# A minibinder at the strand and loop of a Fusarium reductase

An arginine stands out from a β-strand at this site, with helices on either side and a long, glycine-rich loop nearby. The target is NADPH-dependent 1-acyldihydroxyacetone phosphate reductase from the Fusarium fujikuroi species complex, possibly just one domain of it, and the binder has 63 residues. All structures and binding effects here are computed, not measured, and may be mistaken.

Target sequence: MIRDAYVQDLFQVNLFGHMSVTRAILPRFRAQGHGRIGFASSASSWGPLPFMSHYAASKAALSTYIESLHKKVRPFGISCFGFICGNFPTRLGHPGDEDGPEFAIQGPSIADYNKLMAELGLMFAKAFAQRTGELDKVAKVMVDIMKGEGIAAGKPWAVGIAIGSDAFDCGEQKCEEQLKVLNEWKDVSYAKDRDDHDHSTLKGYKLYRFSLLRIVFLSYYYLSL

Starting binder: MLSYEVLRKYLEEVKDDNIVFIKPYKDKKDGKYYYRVLEKDPETNEVREFIVDRDGNIVEELS

Structure prediction before any mutation:
């Protein structure tokens, strides 16, 4: 089992520290009236695997924080980008990369899970060995997205963008599953509402009403996840 | 994940914009986590790197 101290450090690194660093930067960005902040999140927040639950949770928290932060700072000309990255295990062979898979995969101390843990380890070793390593392409794609140039030219802005086909598949599957649950359970979800409830207020109460400079359709993007 | 050397190279091509990336790392000497902040400075058009502690204090400027 993963220890509590480890989980606390994981969230400190992946969430609280990003919050602190961002708060230290924002006053200057607000005074400038422009700025773009890129954050690396993970497809594990959409499709968590066994033994990655705390890591996946920390990345999901980061992704949600970025979405909320963007809405807060957009009126000051500041954009936030949450890159939902596929699996790029880096600690296994890349010198100088210090945030590798020790956060992604945590081995259990309980022997009952040894076979499953070995299968996951083999799966990641195969993915890493077979990767045709376009790490330079990831950097360029991220910069292009933030500038709205190159491969990203003409794309509408979005805060959470999948990087890698595995990340895309996770996001697509998550969205499809969530839509099914919403539809199948709609009557239950509505059961607490009063007969005179104005549903147009709820549907018309978009998160954009908190900012006069707000840009388009987070609810559509939200449903697409 | 992403090499900072590669990211810095592409940020050097960016003009008239302030772009920031934040990446945690573990310092081998003290075992503590810090944050490398890579920033494209819109005034000088240079890429700068800061080391920031977990409370948001700049503890070192690398470039």
């Amino acid at each position: 089992m993963i220890r509590d101290a480890y989980v606390q450090d994981l969230f400190q690194v992946n969430l609280f520290g990003h919050m602190s660093v961002t708060r230290a930067i924002l006053p200057r960005f607000r005074a400038q009236g422009h700025g773009r902040i890129g954050f690396a999140s993970s497809a594990s927040s959409w499709g968590p695997l066994p033994f990655m639950s705390h890591y996946a949770a920390s990345k999901a928290a980061l992704s949600t924080y970025i979405e909320s932060l963007h809405k807060k700072v957009r009126p000051f000309g500041i954009s936030c980008f949450g890159f939902i990255c596929g699996n790029f295990p880096t600690r296994l062979g890349h010198p100088g990369d210090e945030d590798g898979p020790e956060f992604a995969i945590q081995g259990p101390s309980i022997a009952d899970y040894n076979k499953l843990m070995a299968e996951l380890g083999l799966m990641f070793a195969k993915a890493f060995a077979q990767r045709t390593g376009e790490l330079d392409k990831v950097a360029k794609v991220m910069v292009d997205i933030m500038k709205g140039e190159g491969i990203a030219a003409g794309k509408p802005w979005a805060v959470g963008i999948a990087i890698g086909s595995d990340a895309f598949d996770c996001g697509e599957q998550k969205c499809e599953e969530q839509l099914k649950v919403l539809n199948e359970w709609k009557d239950v979800s509505y059961a607490k509402d009063r007969d005179d409830h104005d549903h147009s207020t709820l549907k018309g109460y978009k998160l954009y009403r908190f900012s006069l400079l707000r840009i388009v359709f987070l609810s559509y993007y939200y449903l697409s996840l | 994940m992403l090499s900072y050397e590669v990211l810095r190279k592409y940020l050097e091509e960016v003009k008239d914009d302030n772009i920031v990336f934040i990446k945690p790392y573990k310092d081998k000497k003290d075992g503590k986590y810090y944050y490398r902040v890579l920033e494209k400075d819109p005034e000088t058009n240079e890429v700068r790197e800061f080391i920031v502690d977990r409370d948001g204090n700049i503890v070192e400027e690398l470039s």

That arginine is target Arg36. The binder's first strand pairs with it and with target Gly38, while the binder's helix lies against target Ala139 and Val143. Changes always refer to the binder, and the starting design is the first running best.

## The rim and the amino terminus

Trial 1 makes D53E in a loop, where the aspartate only grazes target Val21. The predicted stability of the complex is about unchanged. Glutamate grazes the same residue, so its extra length seems to reach nothing useful.

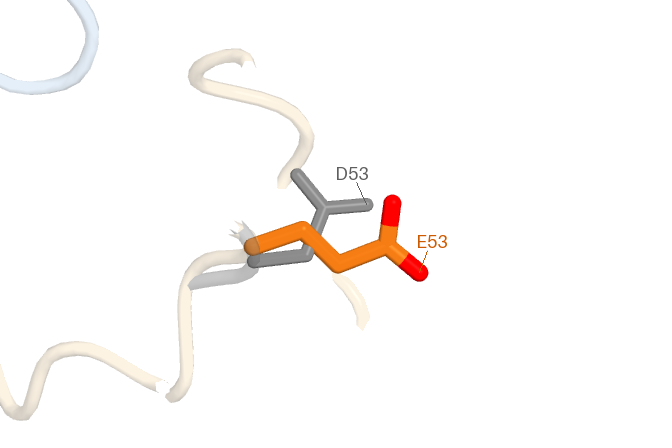
D53E, with the old side chain gray and the new one orange; target residues, blue in these close-ups, are too distant to appear here. In every panel, a dashed line is a polar contact in that particular model; the text follows the consensus of the predictions, so the two can differ.

Trial 2 makes M1F/L2F at the amino terminus, where Met1 touches target Ala40 and Leu2 rests on target Val138, Ala139 and Met142. The pair leaves the modelled interaction much as it is. Phe1 keeps target Ala40, but Phe2 keeps only target Met142. Larger rings apparently fit without adding anything.

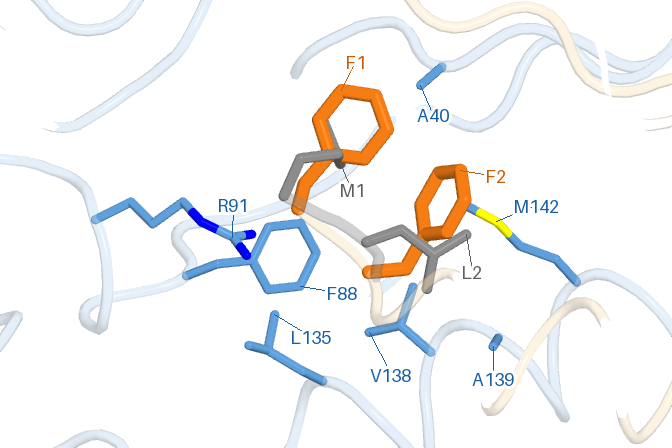
M1F/L2F, with target Ala40, Val138, Ala139 and Met142 among the residues shown.

Trial 3 makes D53T, again replacing the aspartate at the fringe of target Val21. Predicted affinity holds. Threonine stays just as peripheral, suggesting that the charge here matters little.

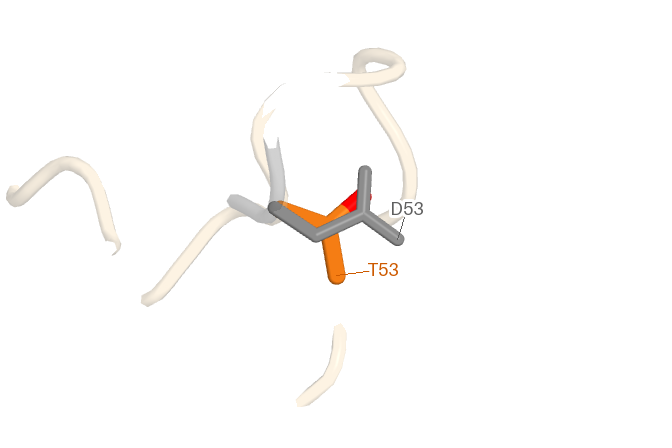
D53T, with no target residue near enough to draw.

## The paired strand and its neighbours

Trial 4 makes K15R/N18Y/Y35F/D55S. The backbone of Lys15 hydrogen-bonds to target Lys147. Asn18 touches target Phe29, hydrogen-bonds to target Gln32 and pairs with the backbone of target Arg36. Tyr35 lies on target Gly17 and Val21 and bonds to the backbone of target Gln12 and Val13, while Asp55 skims target Ser20. The set is predicted to reduce affinity, and the model finds no reliable pose. Crowding at position 18 or loss of the Tyr35 hydroxyl could be responsible, but the changes cannot be separated.

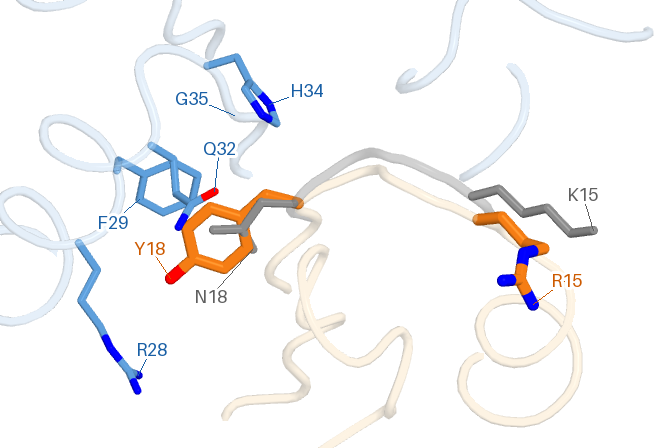
N18Y and K15R, near target Arg28, Phe29, Gln32, His34 and Gly35.

Trial 5 makes M1A/K23I. Met1 touches target Ala40, and Lys23, on the first strand, lies against target Asp99. The complex is computed to be about as stable as the running best. Ala1 has no lasting contact and Ile23 just brushes target Leu92, so neither old contact looks essential.

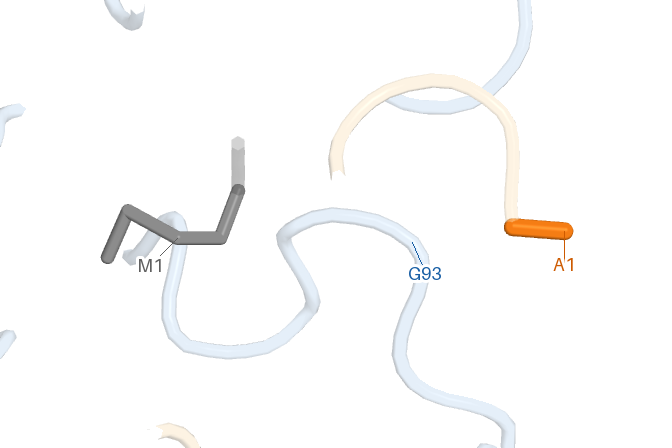
M1A near target Gly93, with the old binder laid onto the new pose.

Trial 6 makes V52A on the third strand, where the valine sits against target Val21. This leaves the predicted interaction essentially alone. Alanine hardly reaches that residue, but binder Ile22 picks up target Ile25, which may compensate.

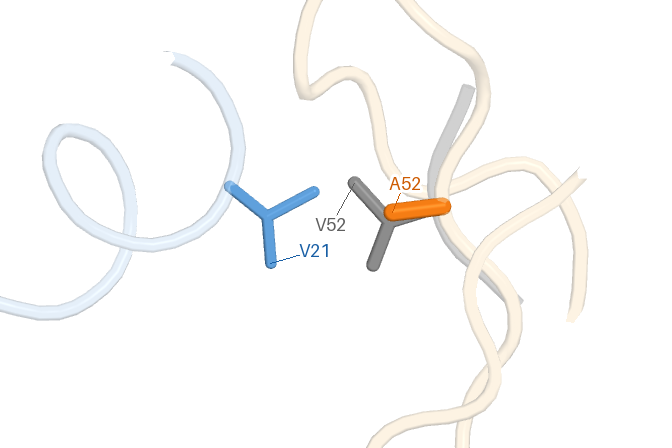
V52A beside target Val21.

Trial 7 makes I19D on the first strand, where the isoleucine nestles among target Arg36, Met146 and Lys147. Expected affinity decreases, and no dependable pose emerges. Despite the positive charges nearby, this spot probably needs a nonpolar group against the methionine and the hydrocarbon stems of the arginine and lysine.

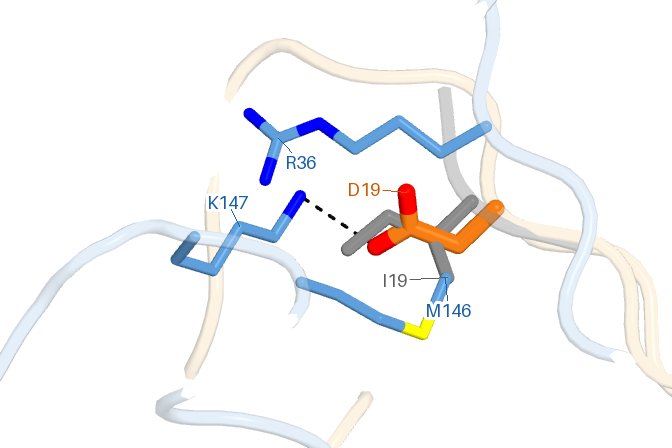
I19D among target Arg36, Met146 and Lys147.

Trial 8 makes D17G/Y25G. Asp17, in a loop, forms salt bridges with target Arg36 and Lys147, and Tyr25, on the first strand, grazes target Glu98. The pair is predicted to be affinity-neutral. Both glycines make only glancing contacts, while binder Tyr33 gains a hydrogen bond to target Asp9. The salt bridges may be worth little because water competes for them. The starting design is still the running best.

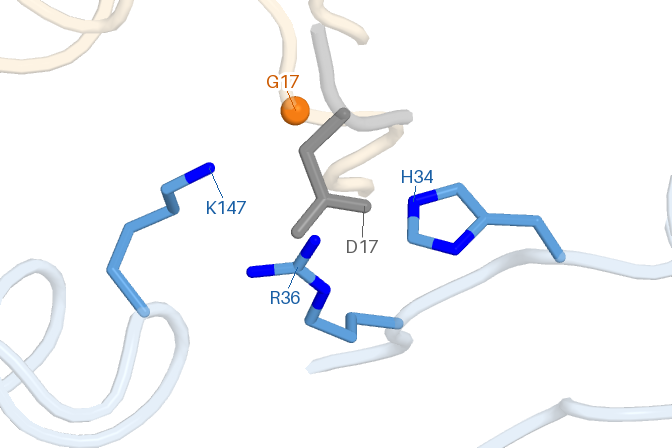
D17G beside target His34, Arg36 and Lys147.

## The target's long loop and the strand facing it

Trial 9 makes K23L, replacing the lysine that lies against target Asp99. The change stabilizes the modelled complex and becomes the running best. Leu23 settles on target Leu92, and the binder's amino terminus gains contacts with target Phe88, Pro89 and Leu135. A hydrophobic contact with the loop is the likely benefit. Shape seems to count too, since isoleucine, tried alongside M1A, scarcely reaches target Leu92.

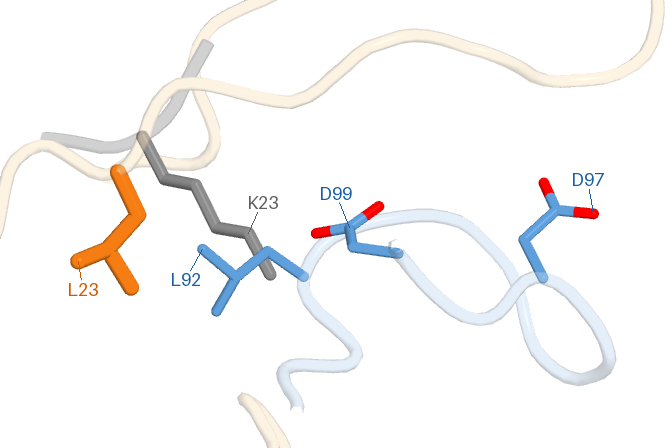
K23L with target Leu92, Asp97 and Asp99.

Trial 10 makes I19A/E60H. Ile19 now rests on target Met146 and Lys147, while Glu60, on the fourth strand, has no lasting target contact. The pair greatly weakens the predicted interaction, leaving no trustworthy pose. Together with I19D, this suggests that position 19 needs nonpolar bulk, though E60H may contribute.

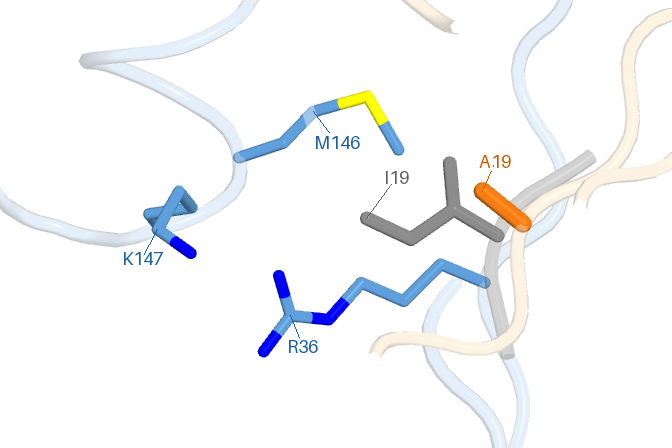
I19A with target Arg36, Met146 and Lys147.

Trial 11 makes Y4L/D17G. Tyr4, in the helix, lies on target Leu92 and Gly93 and makes a backbone hydrogen bond with target Arg91. Asp17 still bridges to target Arg36 and Lys147. Predicted affinity falls. Leu4 has no steady contact, Gly17 only skims target Arg36, and binder Leu2 loses its own backbone bond to target Arg91. Since D17G is tolerated in trial 8, loss of the tyrosine ring is the likelier cause, although the backgrounds differ.

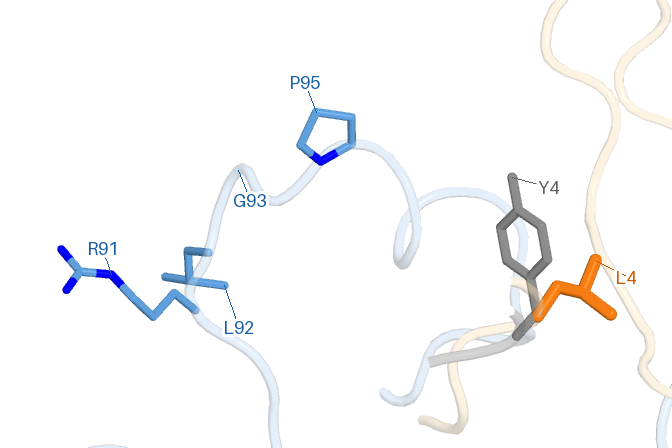
Y4L beside target Arg91, Leu92, Gly93 and Pro95.

Trial 12 makes K26Y on the first strand, where the lysine has no persistent target contact. The change is computed to be affinity-reducing. Tyr26 brushes target Asp97, Glu98 and Gly100, while binder Leu2 and Tyr4 lose their backbone bonds to target Arg91. The ring may unsettle the loop in this background.

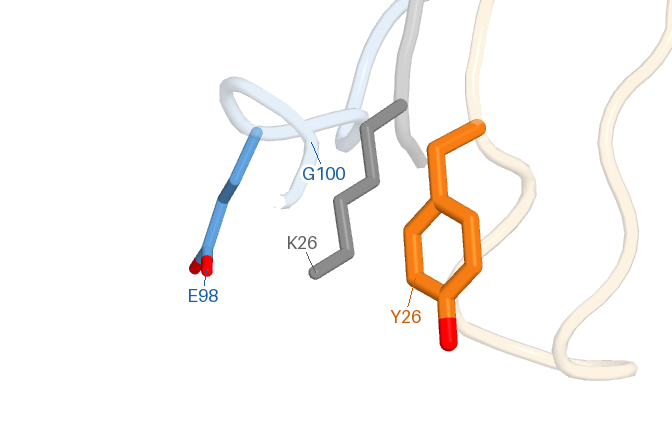
K26Y near target Glu98 and Gly100.

## Contacts with the flanking helices

Trial 13 makes N18T/P24K/K26Y/R54L. Asn18 touches target Phe29 and Gly35 and hydrogen-bonds to target Gln32, His34 and Arg36. Pro24 rests on target His18, and Lys26 has no steady partner. Arg54, in a loop, contacts target Gln12 and forms a salt bridge with target Asp9. The set is predicted to stabilize the complex, and all its changes pass into the running best.

Thr18 keeps target Phe29, Gln32 and Arg36. Lys24 lies on target Val13 and hydrogen-bonds to target Asn14, despite the like charge of target Lys59 nearby. Leu54 also meets target Val13, and Tyr26 grazes target Asp97. Better coverage of that valine may explain the gain, but no single change can be credited.

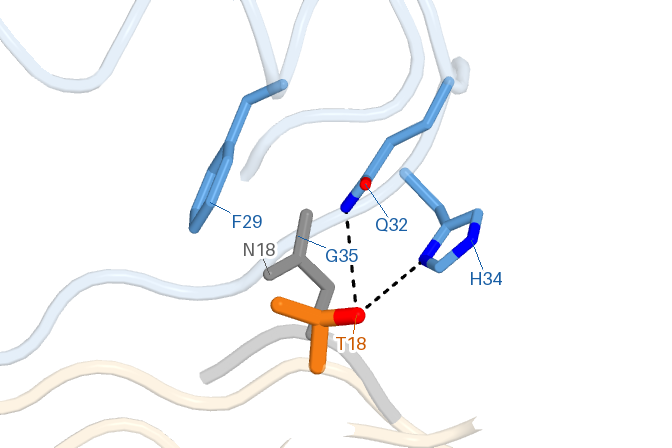
N18T with target Phe29, Gln32, His34 and Gly35.

Trial 14 makes L2M/T18V/F21I/L54R. Leu2 has no stable contact at this stage, Thr18 hydrogen-bonds to target Gln32, and Leu54 touches target Val13. Phe21, on the first strand, spans target Gly38, Phe83, Met142, Val143 and Met146. Together the changes sharply weaken the modelled interaction. Met2 reaches target Val138 and Met142, but Val18 cannot bond to target Gln32, Ile21 only grazes target Gly38, and Arg54 trades target Val13 for Gln12 and Ser20. The missing hydroxyl at position 18 is one plausible cause among several.

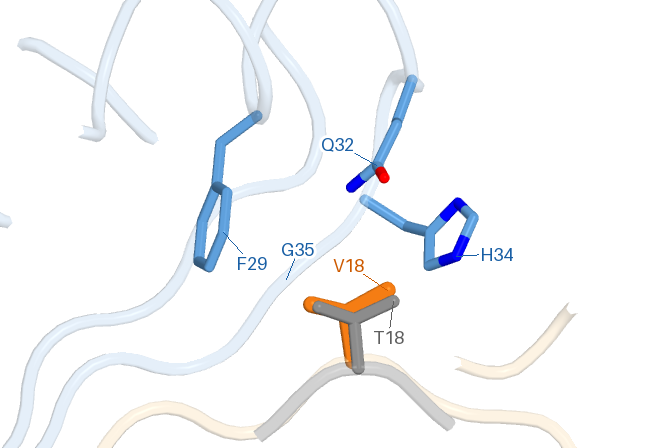
T18V with target Phe29, Gln32, His34 and Gly35.

Trial 15 makes K24M, replacing the lysine that touches target Val13 and bonds to target Asn14. Predicted affinity drops steeply, and the pose becomes uncertain. Methionine has similar length but no amino group, so the lysine's polar tip probably matters in this background.

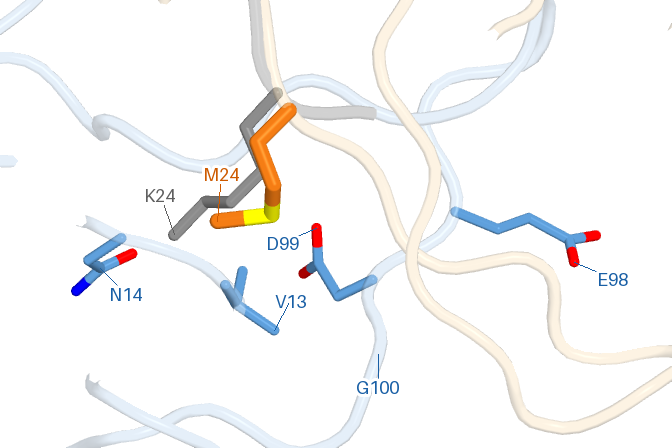
K24M with target Val13, Asn14, Glu98, Asp99 and Gly100.

Trial 16 makes V14N/F21I. Val14, in a loop, touches target Lys147, and Phe21 spans the patch around target Phe83 and Met146. The pair is predicted to enhance affinity and becomes the running best. Asn14 merely skims target Lys147 and Glu149, Ile21 keeps only target Met146, and binder Met1 gains target Arg91, Leu92 and Gly93. The local contacts do not explain the gain. Since F21I also appears in trial 14, its value seems to depend on the accompanying changes.

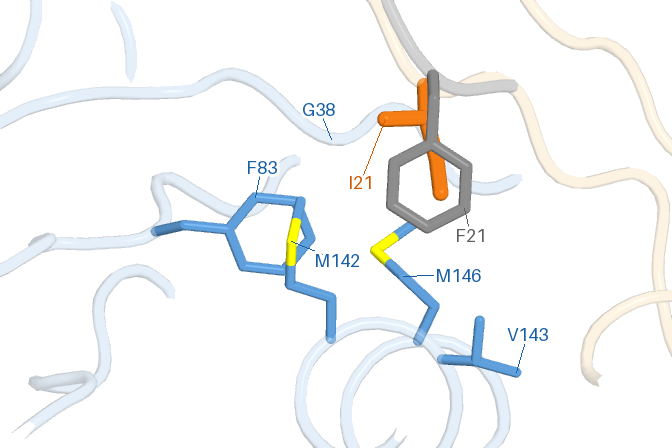
F21I with target Gly38, Phe83, Met142, Val143 and Met146.

## What this target wants

The best design overall comes from trial 16 and carries V14N/N18T/F21I/K23L/P24K/K26Y/R54L. Its predicted binding is far better than that of the start, and its interface is modelled with confidence.

Final binder: MLSYEVLRKYLEENKDDTIVIILKYYDKKDGKYYYRVLEKDPETNEVREFIVDLDGNIVEELS

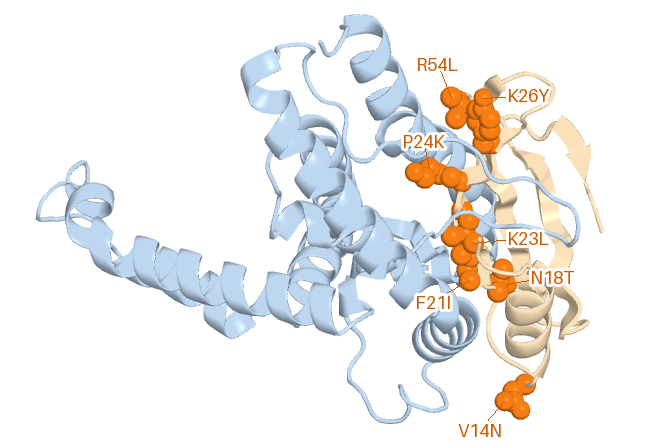
The whole final complex, with the target pale blue, the binder pale orange and side chains that differ from the start as orange spheres.

The predictions favor a binder strand paired with target Arg36 and Gly38 through the backbone of positions 18, 20 and 22. Along it, they favor a small hydrogen-bonding residue at 18 for target Gln32, a bulky nonpolar one at 19 against target Met146 and Lys147, and leucine at 23 on target Leu92. Lysine at 24 and leucine at 54 cover target Val13, with the lysine also bonding to target Asn14. Tyrosine at 4 appears to help hold the target's loop, and the hydroxyl of binder Tyr35 seems worth keeping, though neither is tested alone.

The same predictions argue against aspartate and probably alanine at 19, and against methionine in place of binder Lys24. Tyrosine at 26 and isoleucine at 21 appear only in certain combinations among the improved designs and should not be assumed to help alone. Binder positions 1, 52 and 53 look tolerant, with little to gain from the substitutions tried.